# A minibinder for a toxin from Azospirillaceae

Target toxin: MVRYVAPEADIAAFLRRFREAMETHGLDLWPTPKNRKFEDDTGFTKADAELLVRSLRVIDYATGPEPDDNAARSSGEVWVFGREFEGIDLYLKLKLQFSPHVGGTPSACMSFHPQEYPLKQPHWPQRVGTAPVGRKTR

Starting binder: MTEAEKLARFHEITGLMDDNEAAYLARLAAIENDDSLSEEEKDRQAQEATEEYMARHASLFQQMVDTFNA

All structures and effects on binding here are computed predictions, not measurements.

## M54V

The M54V variant is predicted to bind far worse than the template, meaning the best design so far, here the starting binder. Met54, on the binder's second helix, rests against target Trp124, whereas the variant cannot be placed reliably on the target. Valine, short and branched near the backbone, may lack the reach and suit the helix poorly.

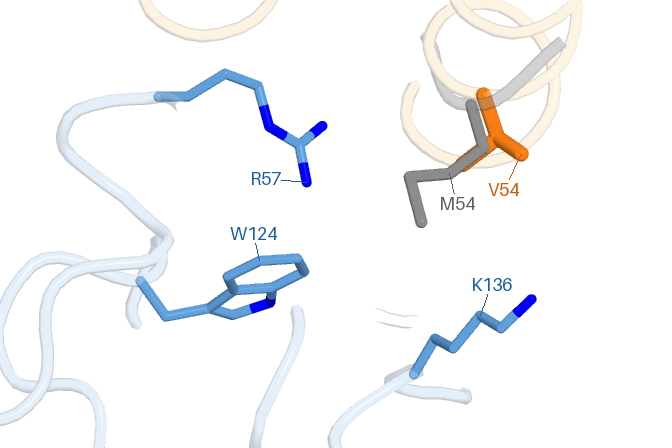
M54V overlaid on the template's pose, with the old side chain gray, the new one orange, and target Arg57, Trp124 and Lys136 blue. Throughout, dashed lines are the polar contacts of just the one model drawn; the text goes by what most predictions agree on, which may be fewer bonds.

## Y24E/L28I

If Y24E/L28I is introduced, the computed verdict is a large impairment. Tyr24 and Leu28, on the binder's first helix, both lie against target Pro125, and the variant has no dependable binding arrangement. Losing nonpolar cover for the proline is a plausible cause, though neither replacement is tested alone.

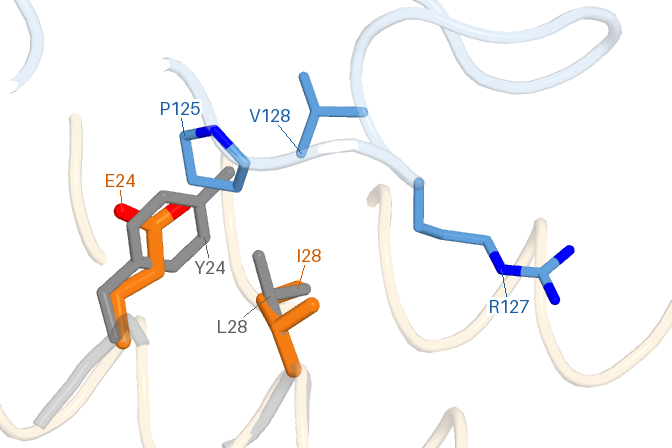
Y24E/L28I overlaid on the template's pose, with target Pro125, Arg127 and Val128.

## D43A/Y53R

D43A/Y53R is strongly unfavorable for predicted binding. In the template, Asp43 forms a salt bridge with target Arg127, and Tyr53 touches target Ile59. The variant's placement is uncertain, but both replacements make the binder more positive, which may suit this arginine-rich surface poorly.

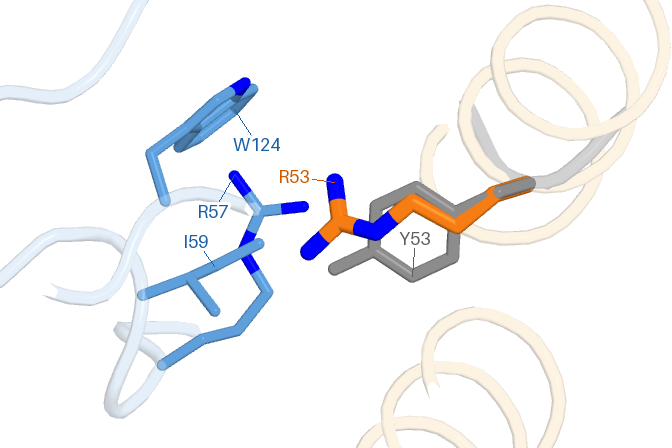
Y53R overlaid on the template's pose, with target Arg57, Ile59 and Trp124.

## T50S/F68A

The T50S/F68A variant is modelled as a worse binder than the template. Binder Thr50 originally meets target Val128, while Phe68 covers target Ala47 and Leu51. No convincing complex emerges afterward, perhaps because both replacements trim away nonpolar surface.

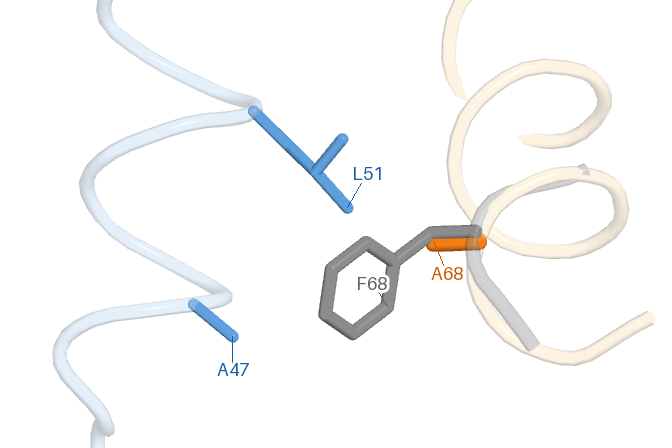
F68A with target Ala47 and Leu51.

## E3K

Introducing E3K brings a large improvement in predicted binding, and this variant becomes the template. Neither Glu3 nor Lys3, near the start of the binder's first helix, holds a consistent target contact. Elsewhere, binder Glu21 and Leu25 gain packing against target Ile59, and binder Lys42 now lies near the like charge of target Arg127. The effect appears indirect, and local contacts do not explain it.

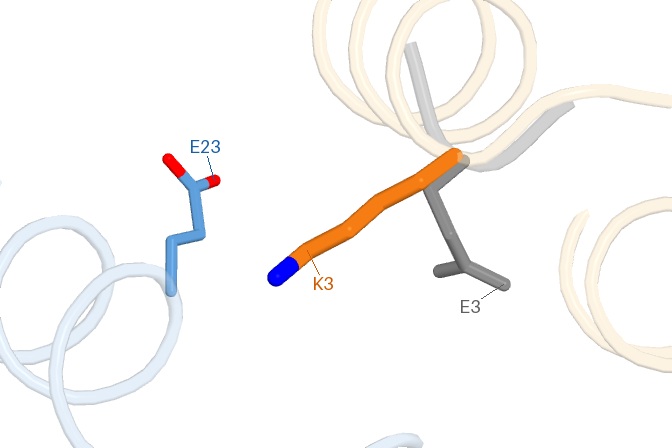
E3K with target Glu23.

## M54K

M54K is favorable for predicted binding and joins E3K in the template. Binder Met54 by now only grazes target Trp124 and Pro132, and Lys54 sits near target Arg138. Like charges normally repel, so the contacts leave the gain unexplained. Unlike valine, however, lysine keeps a long, flexible, helix-friendly side chain, which this position may prefer.

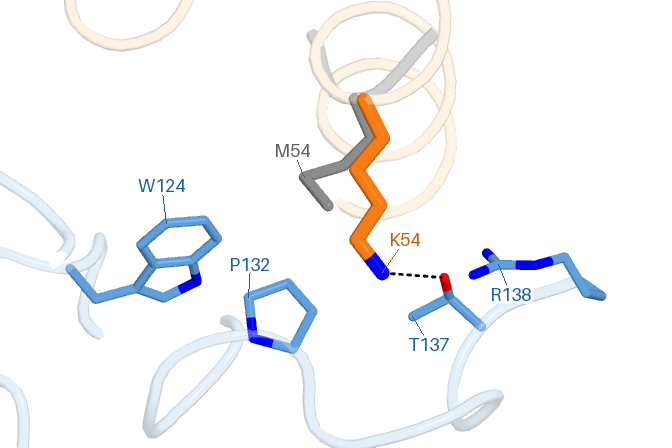
M54K with target Trp124, Pro132, Thr137 and Arg138.

## Y24R

The Y24R variant is expected to bind far worse than the template. Binder Tyr24 lies against target Ile59 and Pro125. The arginine leaves Ile59, touches target Trp124 and Pro125, and hydrogen-bonds to the proline's backbone, but brings its charge near target Arg135. Binder Glu21 also loses its hydrogen bonds to the backbone of target Val58 and Ile59, and binder His11 stops packing against target Glu23. Repulsion and these losses probably outweigh the new bond.

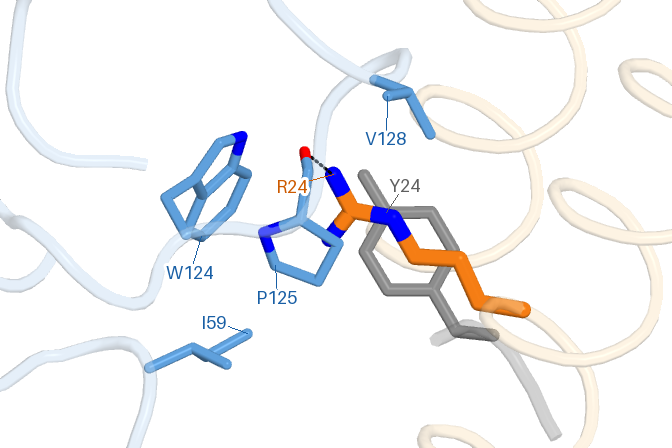
Y24R with target Ile59, Trp124, Pro125 and Val128.

## Y53L

If Y53L is introduced, modelled binding is impaired. Binder position 53 trades target Ile59 for Trp124, as does binder Tyr24, and binder His57 loses a hydrogen bond to target Arg83. Despite some gains elsewhere, leucine seems a poor substitute for the longer aromatic side chain that reaches Ile59.

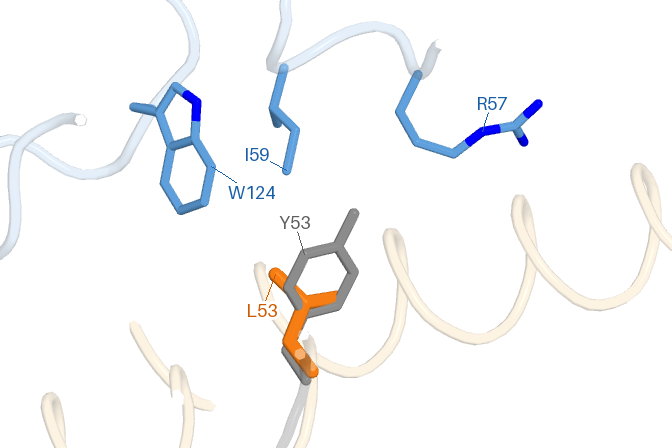
Y53L with target Arg57, Ile59 and Trp124.

## K42E

K42E is strongly unfavorable for computed binding. Binder Lys42 lies against target Arg127 despite their like charges. Glutamate might be expected to attract that arginine, yet it makes no lasting contact, and Arg127 loses its salt bridges to binder Glu32 and Glu39 and its contact with binder Ala46. The lysine may balance and organize the acidic cluster around it.

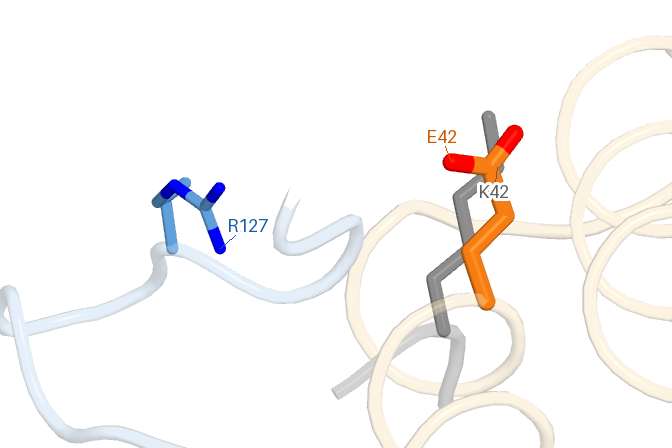
K42E with target Arg127.

## F10H/F61Y

The F10H/F61Y variant is predicted to bind about as well as the template, which stays unchanged. Binder Tyr61 keeps the phenylalanine's contacts with target Leu51, Leu52, Ser55 and Phe85, suggesting that either ring fits. Binder His10 retains target Arg54 but gives up Leu51. New hydrogen bonds elsewhere, such as binder Gln47 to the backbone of target Val128, may compensate.

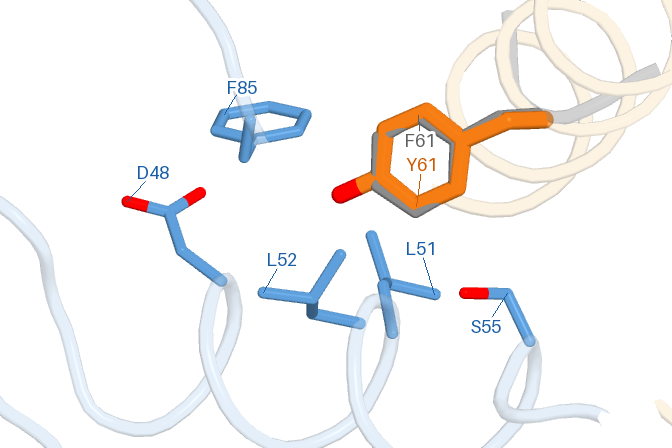
F61Y with target Asp48, Leu51, Leu52, Ser55 and Phe85.

## Q47H

With Q47H, the computed verdict is essentially no change, and the replacement is not kept. Binder Gln47 only brushes target Thr137, and histidine is just as loosely associated with target Val128. Exchanging polar side chains appears to matter little at this edge.

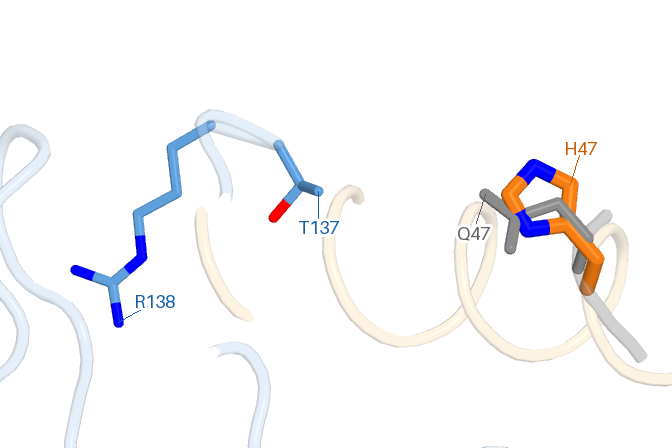
Q47H with target Thr137 and Arg138.

## T50I

T50I is highly unfavorable for predicted binding. Binder Thr50 scarcely reaches target Val128, whereas isoleucine presses against both Val128 and Trp124. These contacts do not explain the loss, although the extra bulk might disturb the target loop.

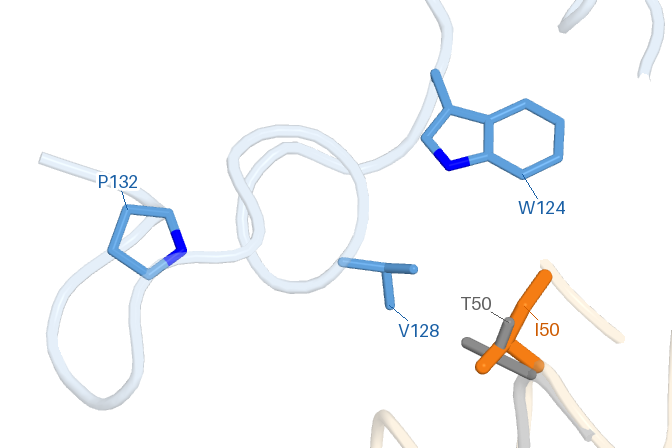
T50I with target Trp124, Val128 and Pro132.

## M17I/L28I

The M17I/L28I variant is modelled as a far worse binder than the template. Both positions keep their target partners: Ser55 and Arg57 for position 17, Pro125 for position 28. Binder Tyr24 loses target Ile59, while binder Tyr53 gains target Trp124. Branching near the backbone may shift the first helix, but neither replacement can be singled out.

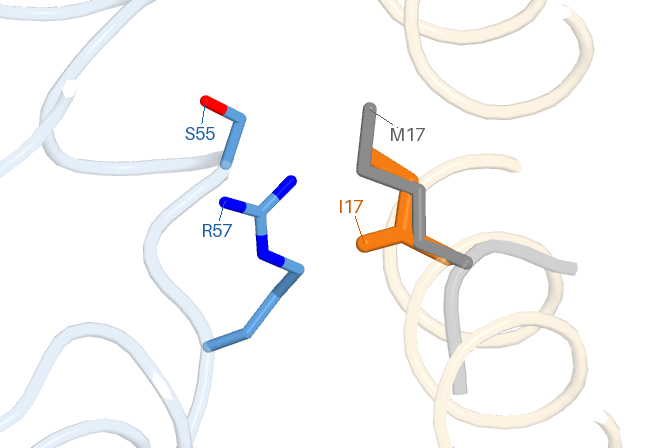
M17I with target Ser55 and Arg57.

## M17W

If M17W is introduced, predicted binding falls sharply. Tryptophan keeps methionine's contacts with target Ser55 and Arg57 and adds Arg54, but binder Phe10 loses target Leu51. Since F10H/F61Y tolerates that same loss, crowding by the rigid indole is perhaps the likelier cause.

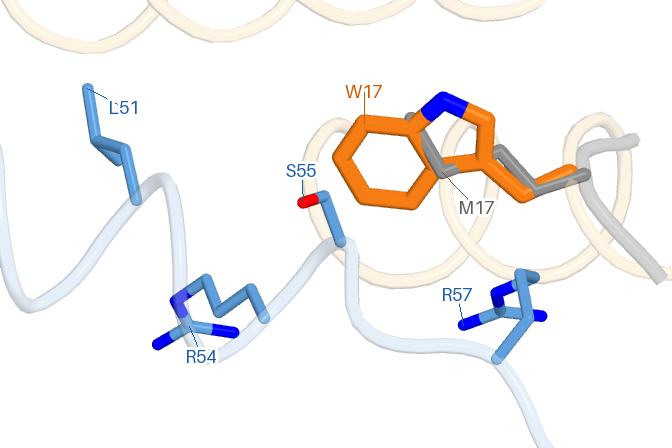
M17W with target Leu51, Arg54, Ser55 and Arg57.

## T14D/Y24F

T14D/Y24F is favorable for modelled binding, and both replacements enter the template. Binder Thr14 only skims target Arg19, Arg54 and Arg57. Asp14 forms salt bridges with all of them, and its backbone hydrogen-bonds to Arg57, although the like charge of target Glu23 is close. Binder Phe24 keeps target Ile59 and Pro125 and adds Trp124, which binder Tyr53 and Lys54 now also meet. Charge pairing and aromatic packing may both help, but their shares cannot be separated.

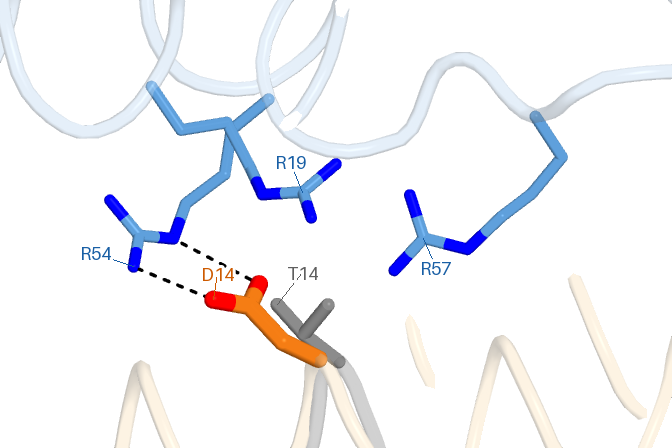
T14D with target Arg19, Arg54 and Arg57.

## E39Q

The E39Q variant is expected to be about as good a binder as the template and is not carried forward. A hydrogen bond replaces the salt bridge to target Arg127. A neutral partner may suffice because binder Glu32 and Asp43 still supply negative charge.

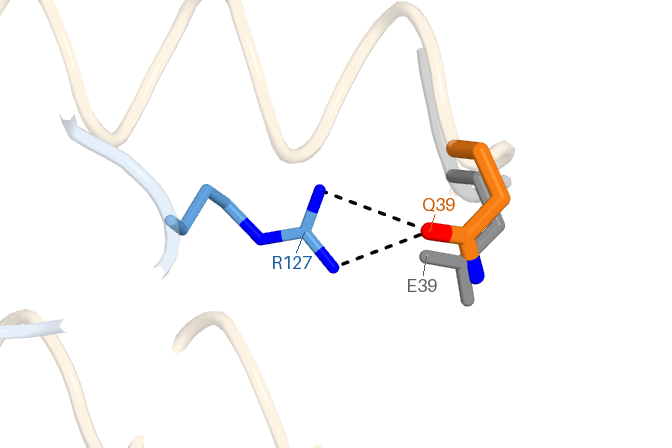
E39Q with target Arg127.

## F61I

With F61I, the predicted verdict is a large impairment. Isoleucine still touches target Ser55 and Phe85 but misses Leu51 and Leu52, and binder Glu21 stops packing against target Val58. Given that tyrosine preserves the phenylalanine's contacts, this patch seems to need the breadth of an aromatic ring.

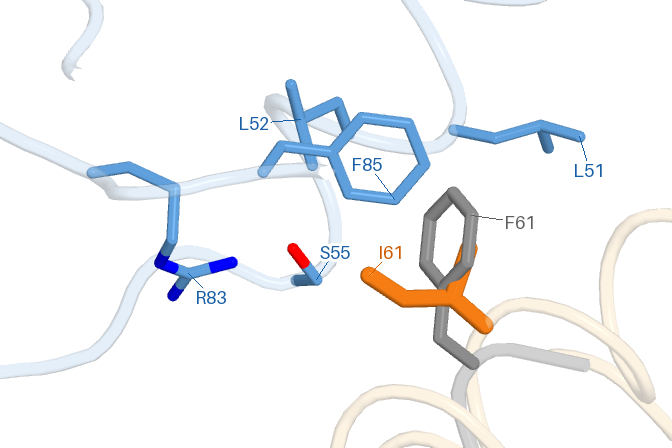
F61I with target Leu51, Leu52, Ser55, Arg83 and Phe85.

## A46Y

A46Y is roughly neutral for computed binding, so the template stands. Tyrosine keeps alanine's contact with target Arg127 and adds Gln126, while binder Glu21 and Leu25 lose packing against target Val58 and Ile59, respectively. The gains and losses may cancel.

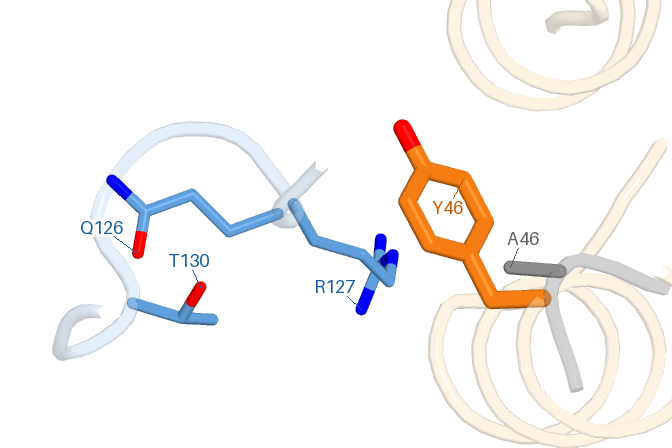
A46Y with target Gln126, Arg127 and Thr130.

## What this target wants from a binder

The best design is E3K/T14D/Y24F/M54K, predicted to bind far better than the starting binder, with a confidently modelled interface.

Final binder: MTKAEKLARFHEIDGLMDDNEAAFLARLAAIENDDSLSEEEKDRQAQEATEEYKARHASLFQQMVDTFNA

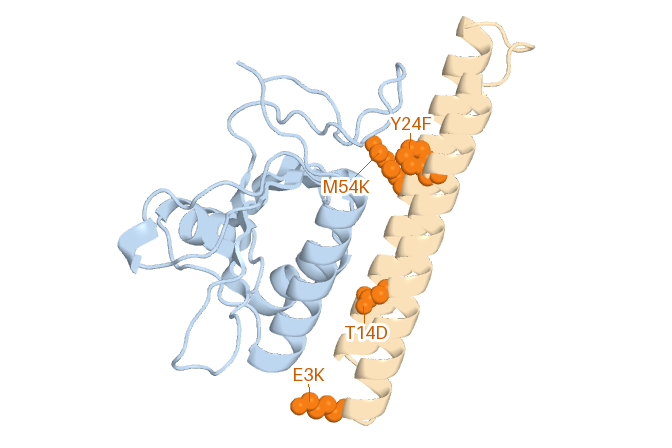
The final complex, with the target pale blue, the binder pale orange, and the E3K/T14D/Y24F/M54K side chains as orange spheres.

The predictions favor acidic binder residues facing the target's arginines: Asp14 for Arg19, Arg54 and Arg57, and Glu32, Glu39 and Asp43 for Arg127. Glutamine is tolerated at binder position 39, but the neighboring Lys42 is best kept. Binder Glu21 supplies hydrogen bonds to the target backbone, and lysines at binder positions 3 and 54 are favored for less evident reasons.

They also favor aromatic cover for the nonpolar patches: binder Phe24 and Tyr53 over target Ile59 and Trp124, and a ring at binder position 61, alongside Phe68, over the target helix bearing Leu51. The binder changes to avoid are charge at 24, glutamate at 42, aliphatic replacements at 53 or 61, tryptophan at 17, isoleucine at 50 and valine at 54. Added contact alone does not ensure better predicted binding.